Q: What surface of the target, a 3-oxoacyl-ACP reductase from Pseudomonadota, does the binder cover? Here are the sequences.

Target: MLNNQIALVTGASRGIGAAIAKTLGTQGATVIGTATSANGADAITAALKAANVKGIGLALDVTQPEQVDAVLKQIAELYGDVGILVNNAGITKDSVFRKMTPEQWKAVIDTNLNSLFNVTKQVVDGMADGVVV

Starting minibinder: QNRRLKAAQILRALDANGKARFFAVLMWEKDKKTGEYSEEARDFGSDAEAAAAYARSQVRRYGSPLFRRVFDLLLPLILQ

Folding the sequences together gives this model.
């Protein structure tokens, strides 16, 4: 059971992210879900309320560190420290596939891994004892 | 070996041919002396189940009790 845990689920407005948010909330966690738009955030808030899950939807672009920092501060003020992070908002690279050299493709993959590590480090620095999935 | 695992993630990416490629991405706790996190990514090619199994084994061996519970809870959803 996850009572007293605060979970941040990025990309939680639909699909697997929404399912994860609901599953964590059913286990007793307070869930903050994010979407890139205010409309998505409002949908998350409505879904959490309908499922009787504590928490709220917030707008967040995970590629912008200042937004990540602001959201983490807001969560800390409203609920407390995040203990569970789910990185579901994919850093999707829908780049051109037609004419990439192996070196260009490797550079894109390395950039995606670095972006993932940077977001994760920013959130984990605020965690006392947390997990990332 | 005594370091606690702080993150375990499955990254799905498309390779140059448009085929799915799966990585297990791990991050270890901050080093007390340097203040730095250690990261690693392991490439499992098209084998999503191998990536998930590897990540699960690392969480079971090196993760906190909370991490183990959360990872086991969410893994079926990630694989579905």
């Amino acid at each position: 059971m996850l009572n007293n845990q605060i979970a941040l689920v990025t990309g939680a407005s639909r699909g697997i992210g929404a399912a994860i948010a609901k599953t964590l909330g059913t286990q007793g966690a307070t869930v903050i879900g994010t979407a890139t738009s205010a409309n998505g955030a409002d949908a998350i808030t409505a879904a959490l309320k309908a499922a009787n899950v504590k928490g709220i939807g917030l707008a967040l672009d995970v590629t912008q560190p200042e937004q990540v920092d602001a959201v983490l501060k807001q969560i800390a003020e409203l609920y407390g420290d995040v203990g569970i992070l789910v990185n579901n908002a994919g850093i999707t690279k829908d780049s051109v596939f037609r004419k990439m050299t192996p070196e260009q493709w490797k550079a894109v993959i390395d950039t995606n891994l670095n972006s993932l590590f940077n977001v994760t480090k920013q959130v984990v620095d605020g965690m006392a004892d947390g997990v990332v999935v | 070996q005594n370091r606690r695992l702080k993150a375990a993630q499955i990254l799905r990416a498309l390779d140059a041919n448009g085929k799915a490629r799966f990585f297990a991405v791990l991050m270890w706790e901050k080093d007390k002396k340097t203040g730095e996190y250690s990261e690693e990514a392991r490439d499992f090619g098209s084998d999503a189940e191998a990536a998930a199994a590897y990540a699960r084994s690392q969480v079971r061996r090196y993760g906190s009790p909370l991490f183990r519970r959360v990872f086991d809870l969410l893994l079926p959803l990630i694989l579905q």

A: A largely hydrophobic one. The binder's first strand pairs with target Val132, its sheet covers the helix bearing target Trp105, Leu113 and Phe117, and its second helix lies against target Ile20, Thr23 and Val131. All structures and binding effects here are computed, not measured.

Q: The opening round makes Ala16Arg, in a binder loop, and Gln58Glu, in the first helix. What happens?

A: Computed binding holds steady. Ala16 rests on target Trp105, whereas arginine reaches Pro102 and hydrogen-bonds to the Met100 backbone. Binder position 58 has no lasting target contact either way. The starting design remains the incumbent.

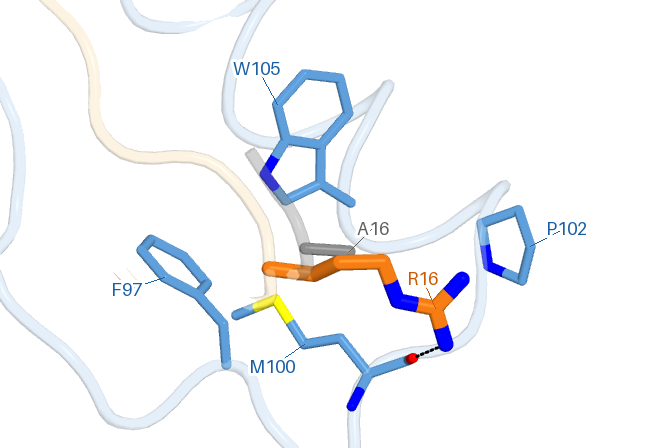
Ala16Arg near target Met100, Pro102 and Trp105, with the old side chain gray, the new one orange and target residues blue. Throughout, dashed lines are the polar contacts of just the one model drawn; only those that persist from model to model count as bonds in the text.

Q: What about Leu14Met, in the first strand, with Ala16Val?

A: Predicted affinity is about the same, so neither is kept. Valine meets target Trp105 as alanine does, and methionine, like leucine, only grazes the target.

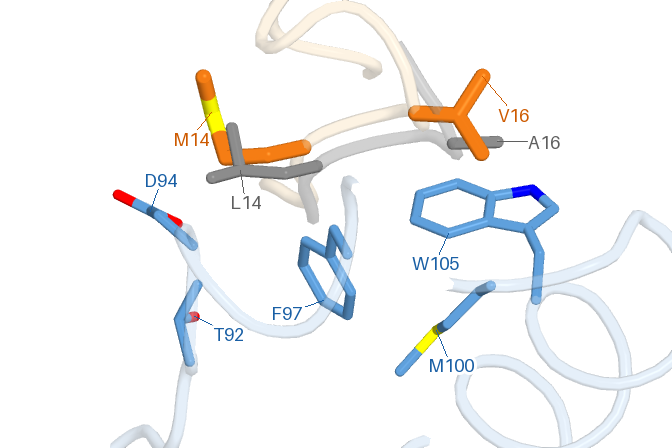
Leu14Met and Ala16Val beside target Asp94 and Trp105.

Q: And Lys6Met with Ala7Phe, both in the first strand?

A: No predicted gain or loss, and the incumbent stays. Phenylalanine adds target Leu116, Phe117 and Thr120 to alanine's Val132 contact. However, binder position 6 loses its backbone pairing with Val132, and binder Gln9 its hydrogen bonds, so the effects may cancel.

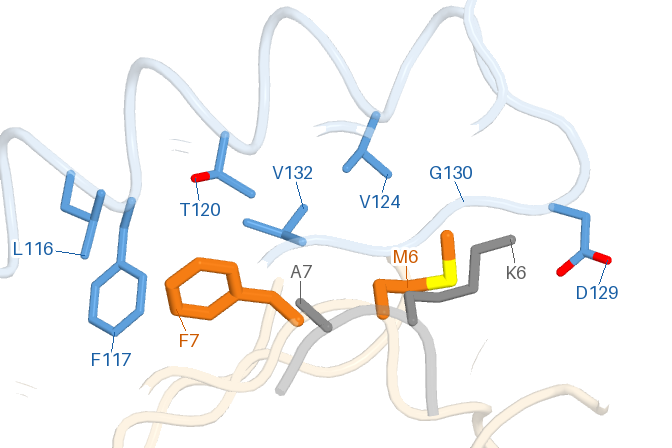
Lys6Met and Ala7Phe among target Leu116, Phe117, Gly130 and Val132.

Q: How does Ser64Thr, in a loop, fare with Phe67Met, in the second helix?

A: The pair scores level with the incumbent in the predictions and is dropped. Serine's faint touch on target Val131 disappears. Methionine keeps phenylalanine's contact with Val131 but not Val132, suggesting the ring is dispensable.

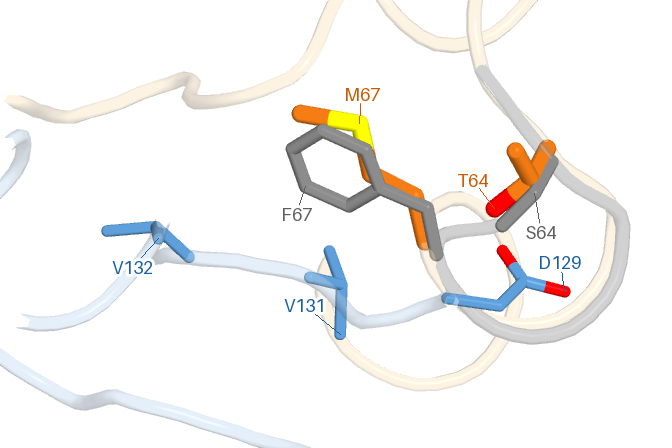
Ser64Thr and Phe67Met near target Val131 and Val132.

Q: And Leu26Ile, in the second strand, with Phe67His?

A: These are expected neither to help nor to hurt, and are left behind. Either side chain at 26 merely brushes target Phe117. Histidine still meets target Val131 and hydrogen-bonds to the Val132 backbone, while binder Gln9 loses its hydrogen bonds.

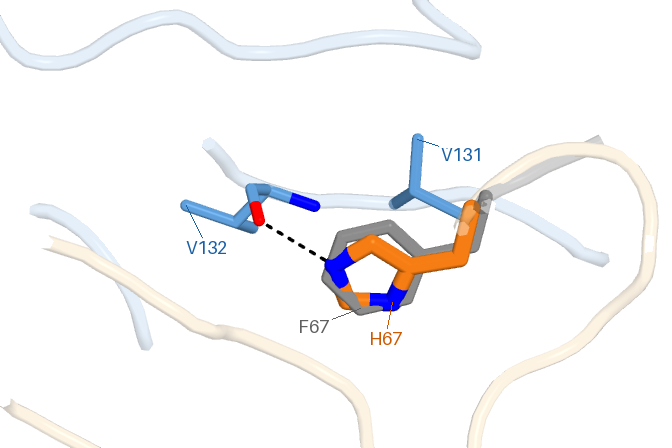
Phe67His beside target Val131 and Val132.

Q: What do Phe67Arg, Phe71Gly, Leu74Phe and Ile78Ala do to the second helix?

A: Computed binding goes down sharply, and they are discarded. In the incumbent, these positions cover target Ile20, Leu24 and Val131 through Val133. The variant cannot be placed reliably, so its contacts are unknown. Adding charge and reshaping a hydrophobic face plausibly spoils the fit, but no single edit can be blamed.

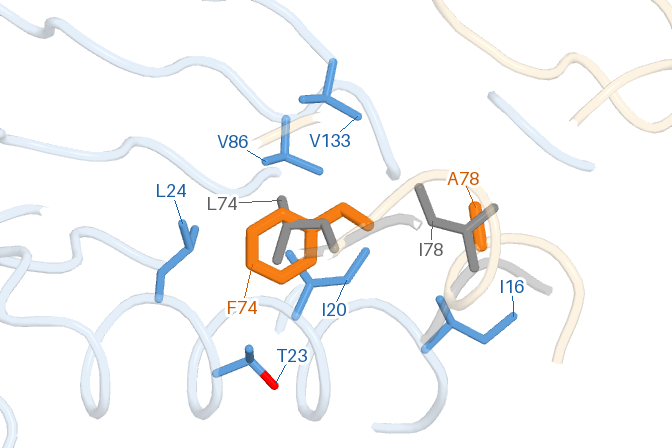
Leu74Phe and Ile78Ala with target Ile20, Leu24 and Val133.

Q: What about Ala16Met alone?

A: Predicted affinity hardly moves, so alanine stays. Methionine adds target Pro102 to the Trp105 contact, but extra hydrophobic reach from this loop apparently earns little.

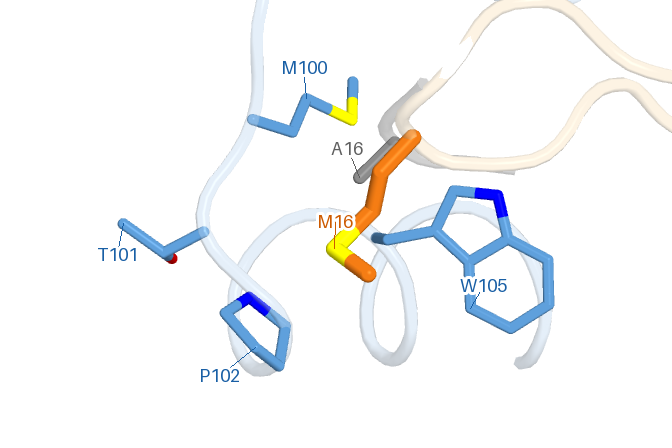
Ala16Met beside target Pro102 and Trp105.

Q: And Ala16Glu with Phe67Leu?

A: Computed binding is essentially unchanged, and the incumbent stands. Glutamate leaves target Trp105 and only skims the loop from Phe97 to Met100. Leucine holds target Val131 but lets go of Val132.

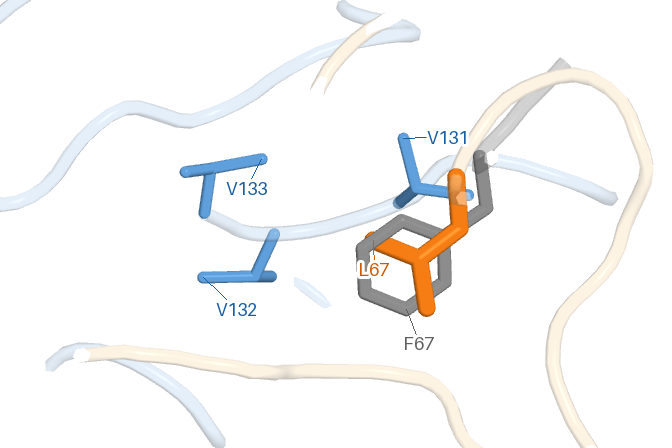
Phe67Leu near target Val131, Val132 and Val133.

Q: The next round pairs Ala16Arg with Ile78Arg, in the second helix. How does it compare?

A: Predicted affinity rises, making this the incumbent. Arg16 keeps target Trp105, adds Pro102 and bonds to the Met100 backbone. Where Ile78 just brushes target Val133, arginine hydrogen-bonds to Asn88 and the Asn87 backbone, polar partners suited to its long reach. Since Ala16Arg with Gln58Glu changes little, Arg78 may matter more, though it is never tested alone.

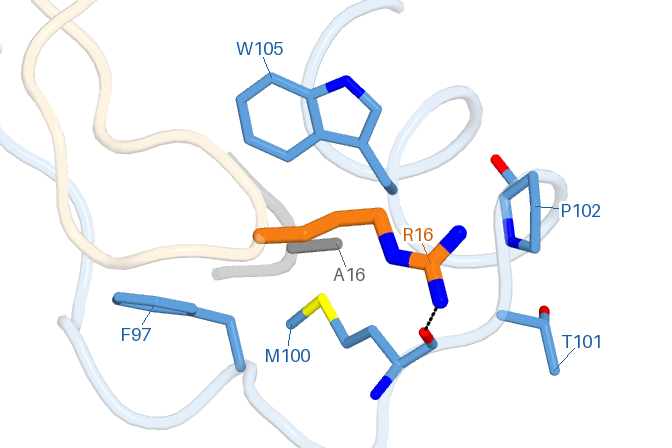
Ala16Arg beside target Met100, Pro102 and Trp105.

Q: What of Ala8Trp, in the first strand, with Leu77Glu, in the second helix?

A: They are expected to hurt and are not kept. Tryptophan preserves the backbone pairing with target Val132 and adds Val133, but binder Gln9 loses both residues. Leu77 covers target Ala19, Ile20 and Thr23, while glutamate retains only Ile20. A charge probably suits that greasy patch poorly.

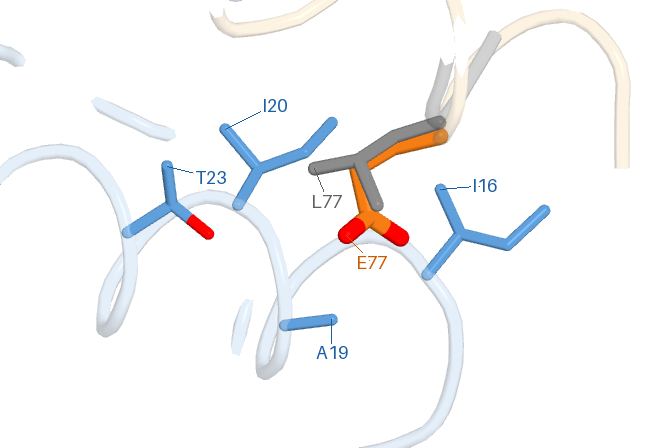
Leu77Glu facing target Ala19, Ile20 and Thr23.

Q: And Lys6Arg with Leu11Met, along the first strand?

A: A predicted gain, and both join the incumbent. Arginine keeps lysine's bonds to the backbone of target Gly130 and Val132 and also leans on Val124. Methionine retains target Leu113 while trading Ile91 for Thr92 and Asn112. Both longer side chains seem to cover more surface, though their shares cannot be separated.

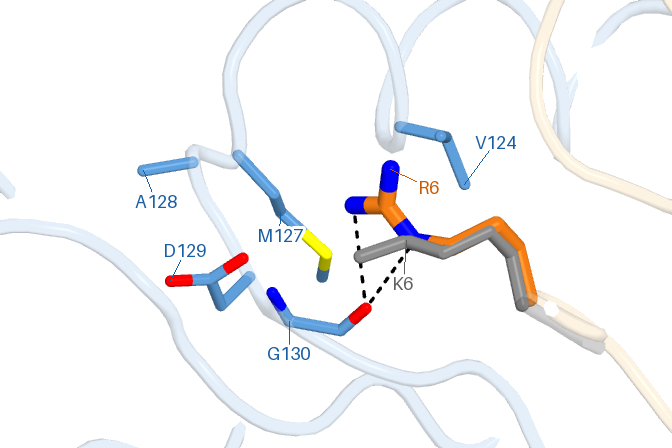
Lys6Arg near target Val124 and Gly130.

Q: In the same strand, what follows from Gln9Tyr and Asp15Leu?

A: Predicted affinity falls steeply, so both are rejected. Gln9 hydrogen-bonds to target Asn87 and Thr120 amid Leu116, Val132 and Val133, while Asp15 only grazes Trp105. Neither replacement holds a steady contact, the binder shifts, and its Ala8 unpairs from target Val132. Tyrosine may be too bulky for glutamine's niche.

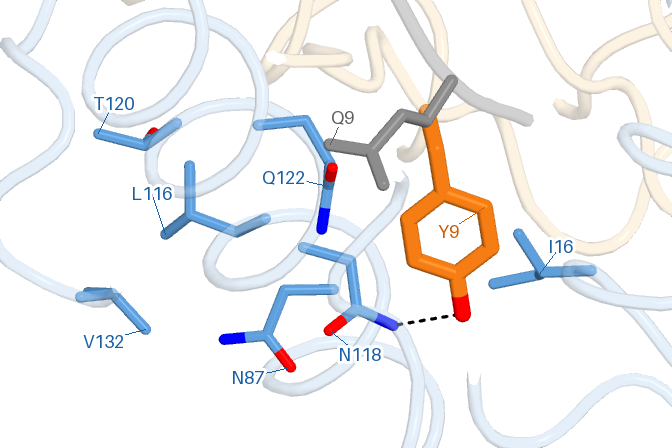
Gln9Tyr with target Asn87, Leu116, Thr120 and Val132.

Q: And Leu26Phe with Ala41Gly, in the second and third strands?

A: This design scores below the incumbent in the predictions and is set aside. Position 26 still only brushes target Phe117. Glycine removes alanine's contact with target Leu113 and is a poor strand former, either of which could contribute.

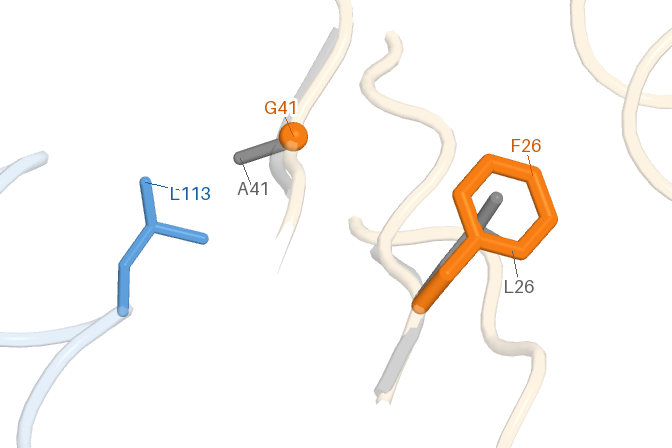
Leu26Phe and Ala41Gly near target Leu113.

Q: How about Arg6Tyr, Met27Glu and Glu39Asn across the sheet, plus Asn17Ser in a loop?

A: A large predicted loss, leaving the incumbent in place. Tyrosine keeps the strand pairing but loses arginine's bond to target Gly130. Glu27 gives up methionine's contacts with target Lys121 and Val124, placing a charge by Phe117, and Asn39 loses the salt bridge to Lys121. Position 17 stays out of contact. Polar groups on this hydrophobic helix face are a plausible, unisolated cause.

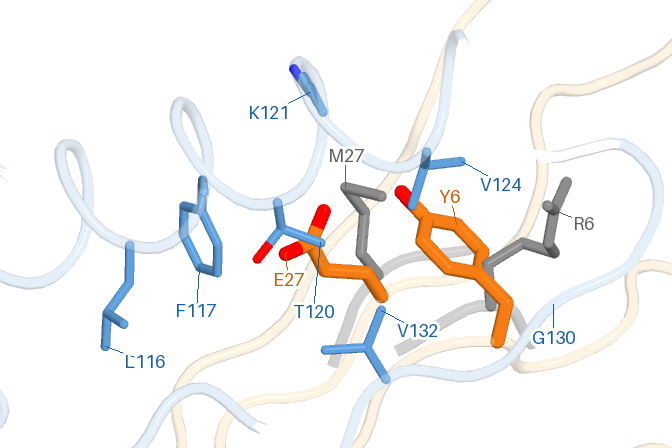
Arg6Tyr and Met27Glu among target Phe117, Lys121, Val124 and Gly130.

Q: What comes of Ala7Gly, Ala13Glu, Ala20Pro and Glu39Met, all in the sheet?

A: Computed binding goes up, and all four enter the incumbent. Met39 gives up the salt bridge to target Lys121 and lies against Leu116 and Phe117, a natural hydrophobic match. Glu13 firms up alanine's faint contact with target Ile109 and hydrogen-bonds to Asn112. Gly7 loosens from target Val132, and position 20 remains out of contact. Credit belongs to the set, but that salt bridge appears expendable.

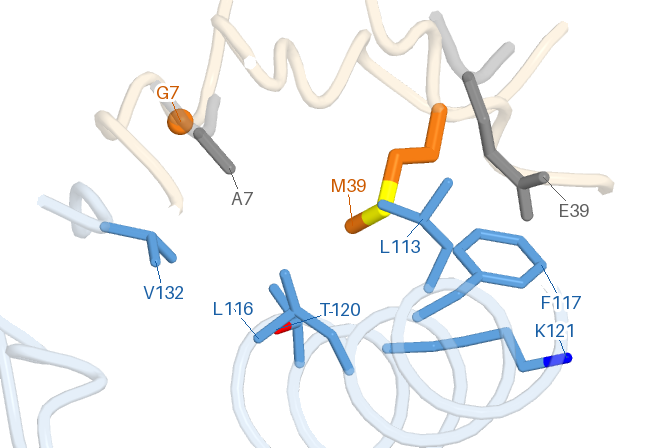
Glu39Met and Ala7Gly near target Leu116, Phe117, Lys121 and Val132.

Q: And Phe67Leu by itself?

A: It is expected to help and is carried forward. Leucine keeps target Val131 and releases Val133, while neighboring binder Leu66 gains Val131. The smaller side chain may let the helix settle, but the contacts do not clearly explain the gain. With Ala16Glu on the starting design it makes no difference, so context seems to matter.

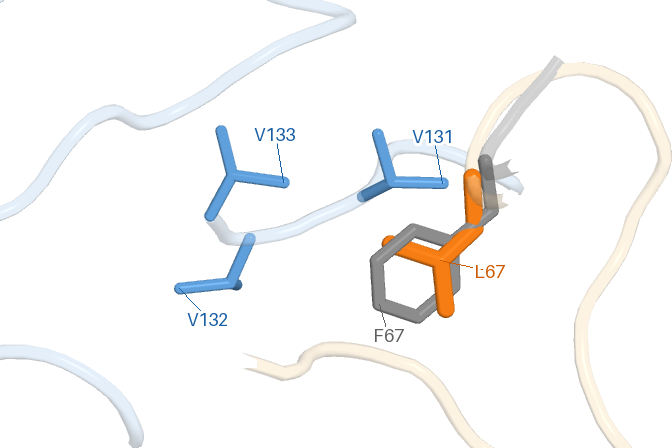
Phe67Leu beside target Val131 and Val133.

Q: What about Leu67Val with Phe71Ala, in that helix?

A: Computed binding goes down a long way, so the incumbent holds. Valine still meets target Val131, and alanine skims Val133 as phenylalanine does, so these contacts explain little. Binder Leu73 and Leu77 change their target contacts, hinting that the lost bulk supports the helix's position.

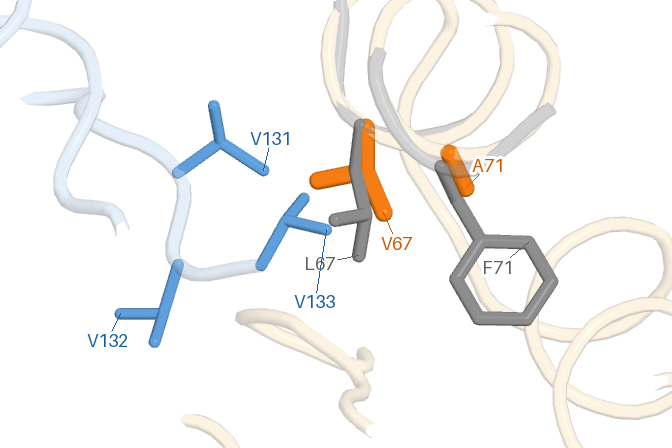
Leu67Val and Phe71Ala near target Val131 and Val133.

Q: And Lys30Tyr, in a loop, with Arg69Val, in the second helix?

A: They are expected to hurt badly and are dropped. Tyrosine cannot replace lysine's salt bridge to target Asp125, and binder Tyr37 loses its hold on that aspartate too. Position 69 only grazes the target's N-terminus either way, so the losses at Asp125 are the likelier cause.

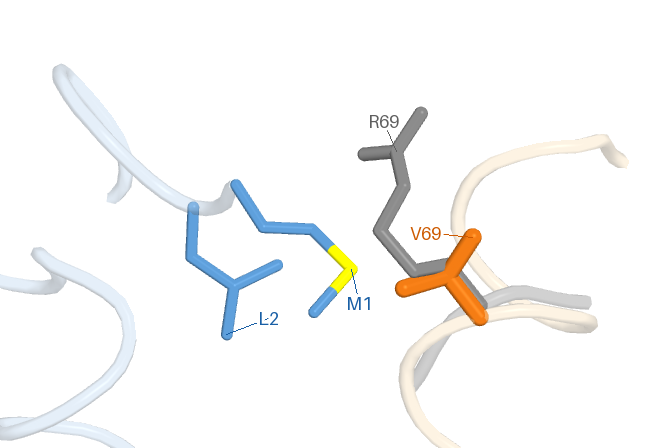
Arg69Val near target Met1 and Leu2.

Q: Which design comes out best overall?

A: The one carrying Lys6Arg, Ala7Gly, Leu11Met, Ala13Glu, Ala16Arg, Ala20Pro, Glu39Met, Phe67Leu and Ile78Arg. Its predicted affinity is far above the start's, with a confidently modelled interface.

Final sequence: QNRRLRGAQIMRELDRNGKPRFFAVLMWEKDKKTGEYSMEARDFGSDAEAAAAYARSQVRRYGSPLLRRVFDLLLPLRLQ

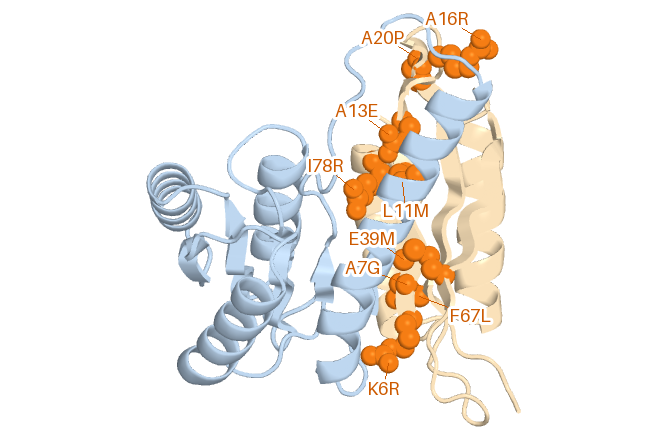
The final complex, with the target pale blue, the binder pale orange and side chains differing from the start as orange spheres.

Q: What does this target want from a binder?

A: The predictions favor a hydrophobic center edged by polar contacts, though most evidence comes from grouped edits. Binder positions 6 and 8 pair through their backbones with target Val132, and glutamine fits at 9. Methionines at 11, 27 and 39, with Phe23 and Ala41, cover the target helix from Trp105 to Lys121. Binder leucines 66, 67, 73, 74 and 77 cover the patch around target Ile20 and Val131, perhaps braced by binder Phe71.

Around the edge, the predictions favor binder Lys30 and Tyr37 at target Asp125, Glu13 at target Asn112, and arginines at 6 and 78 reaching the target's backbone. Position 16 tolerates varied side chains. They disfavor the combinations that put charge at 27 or 77, tyrosine at 9 or 30, or very small residues at 41 or 71.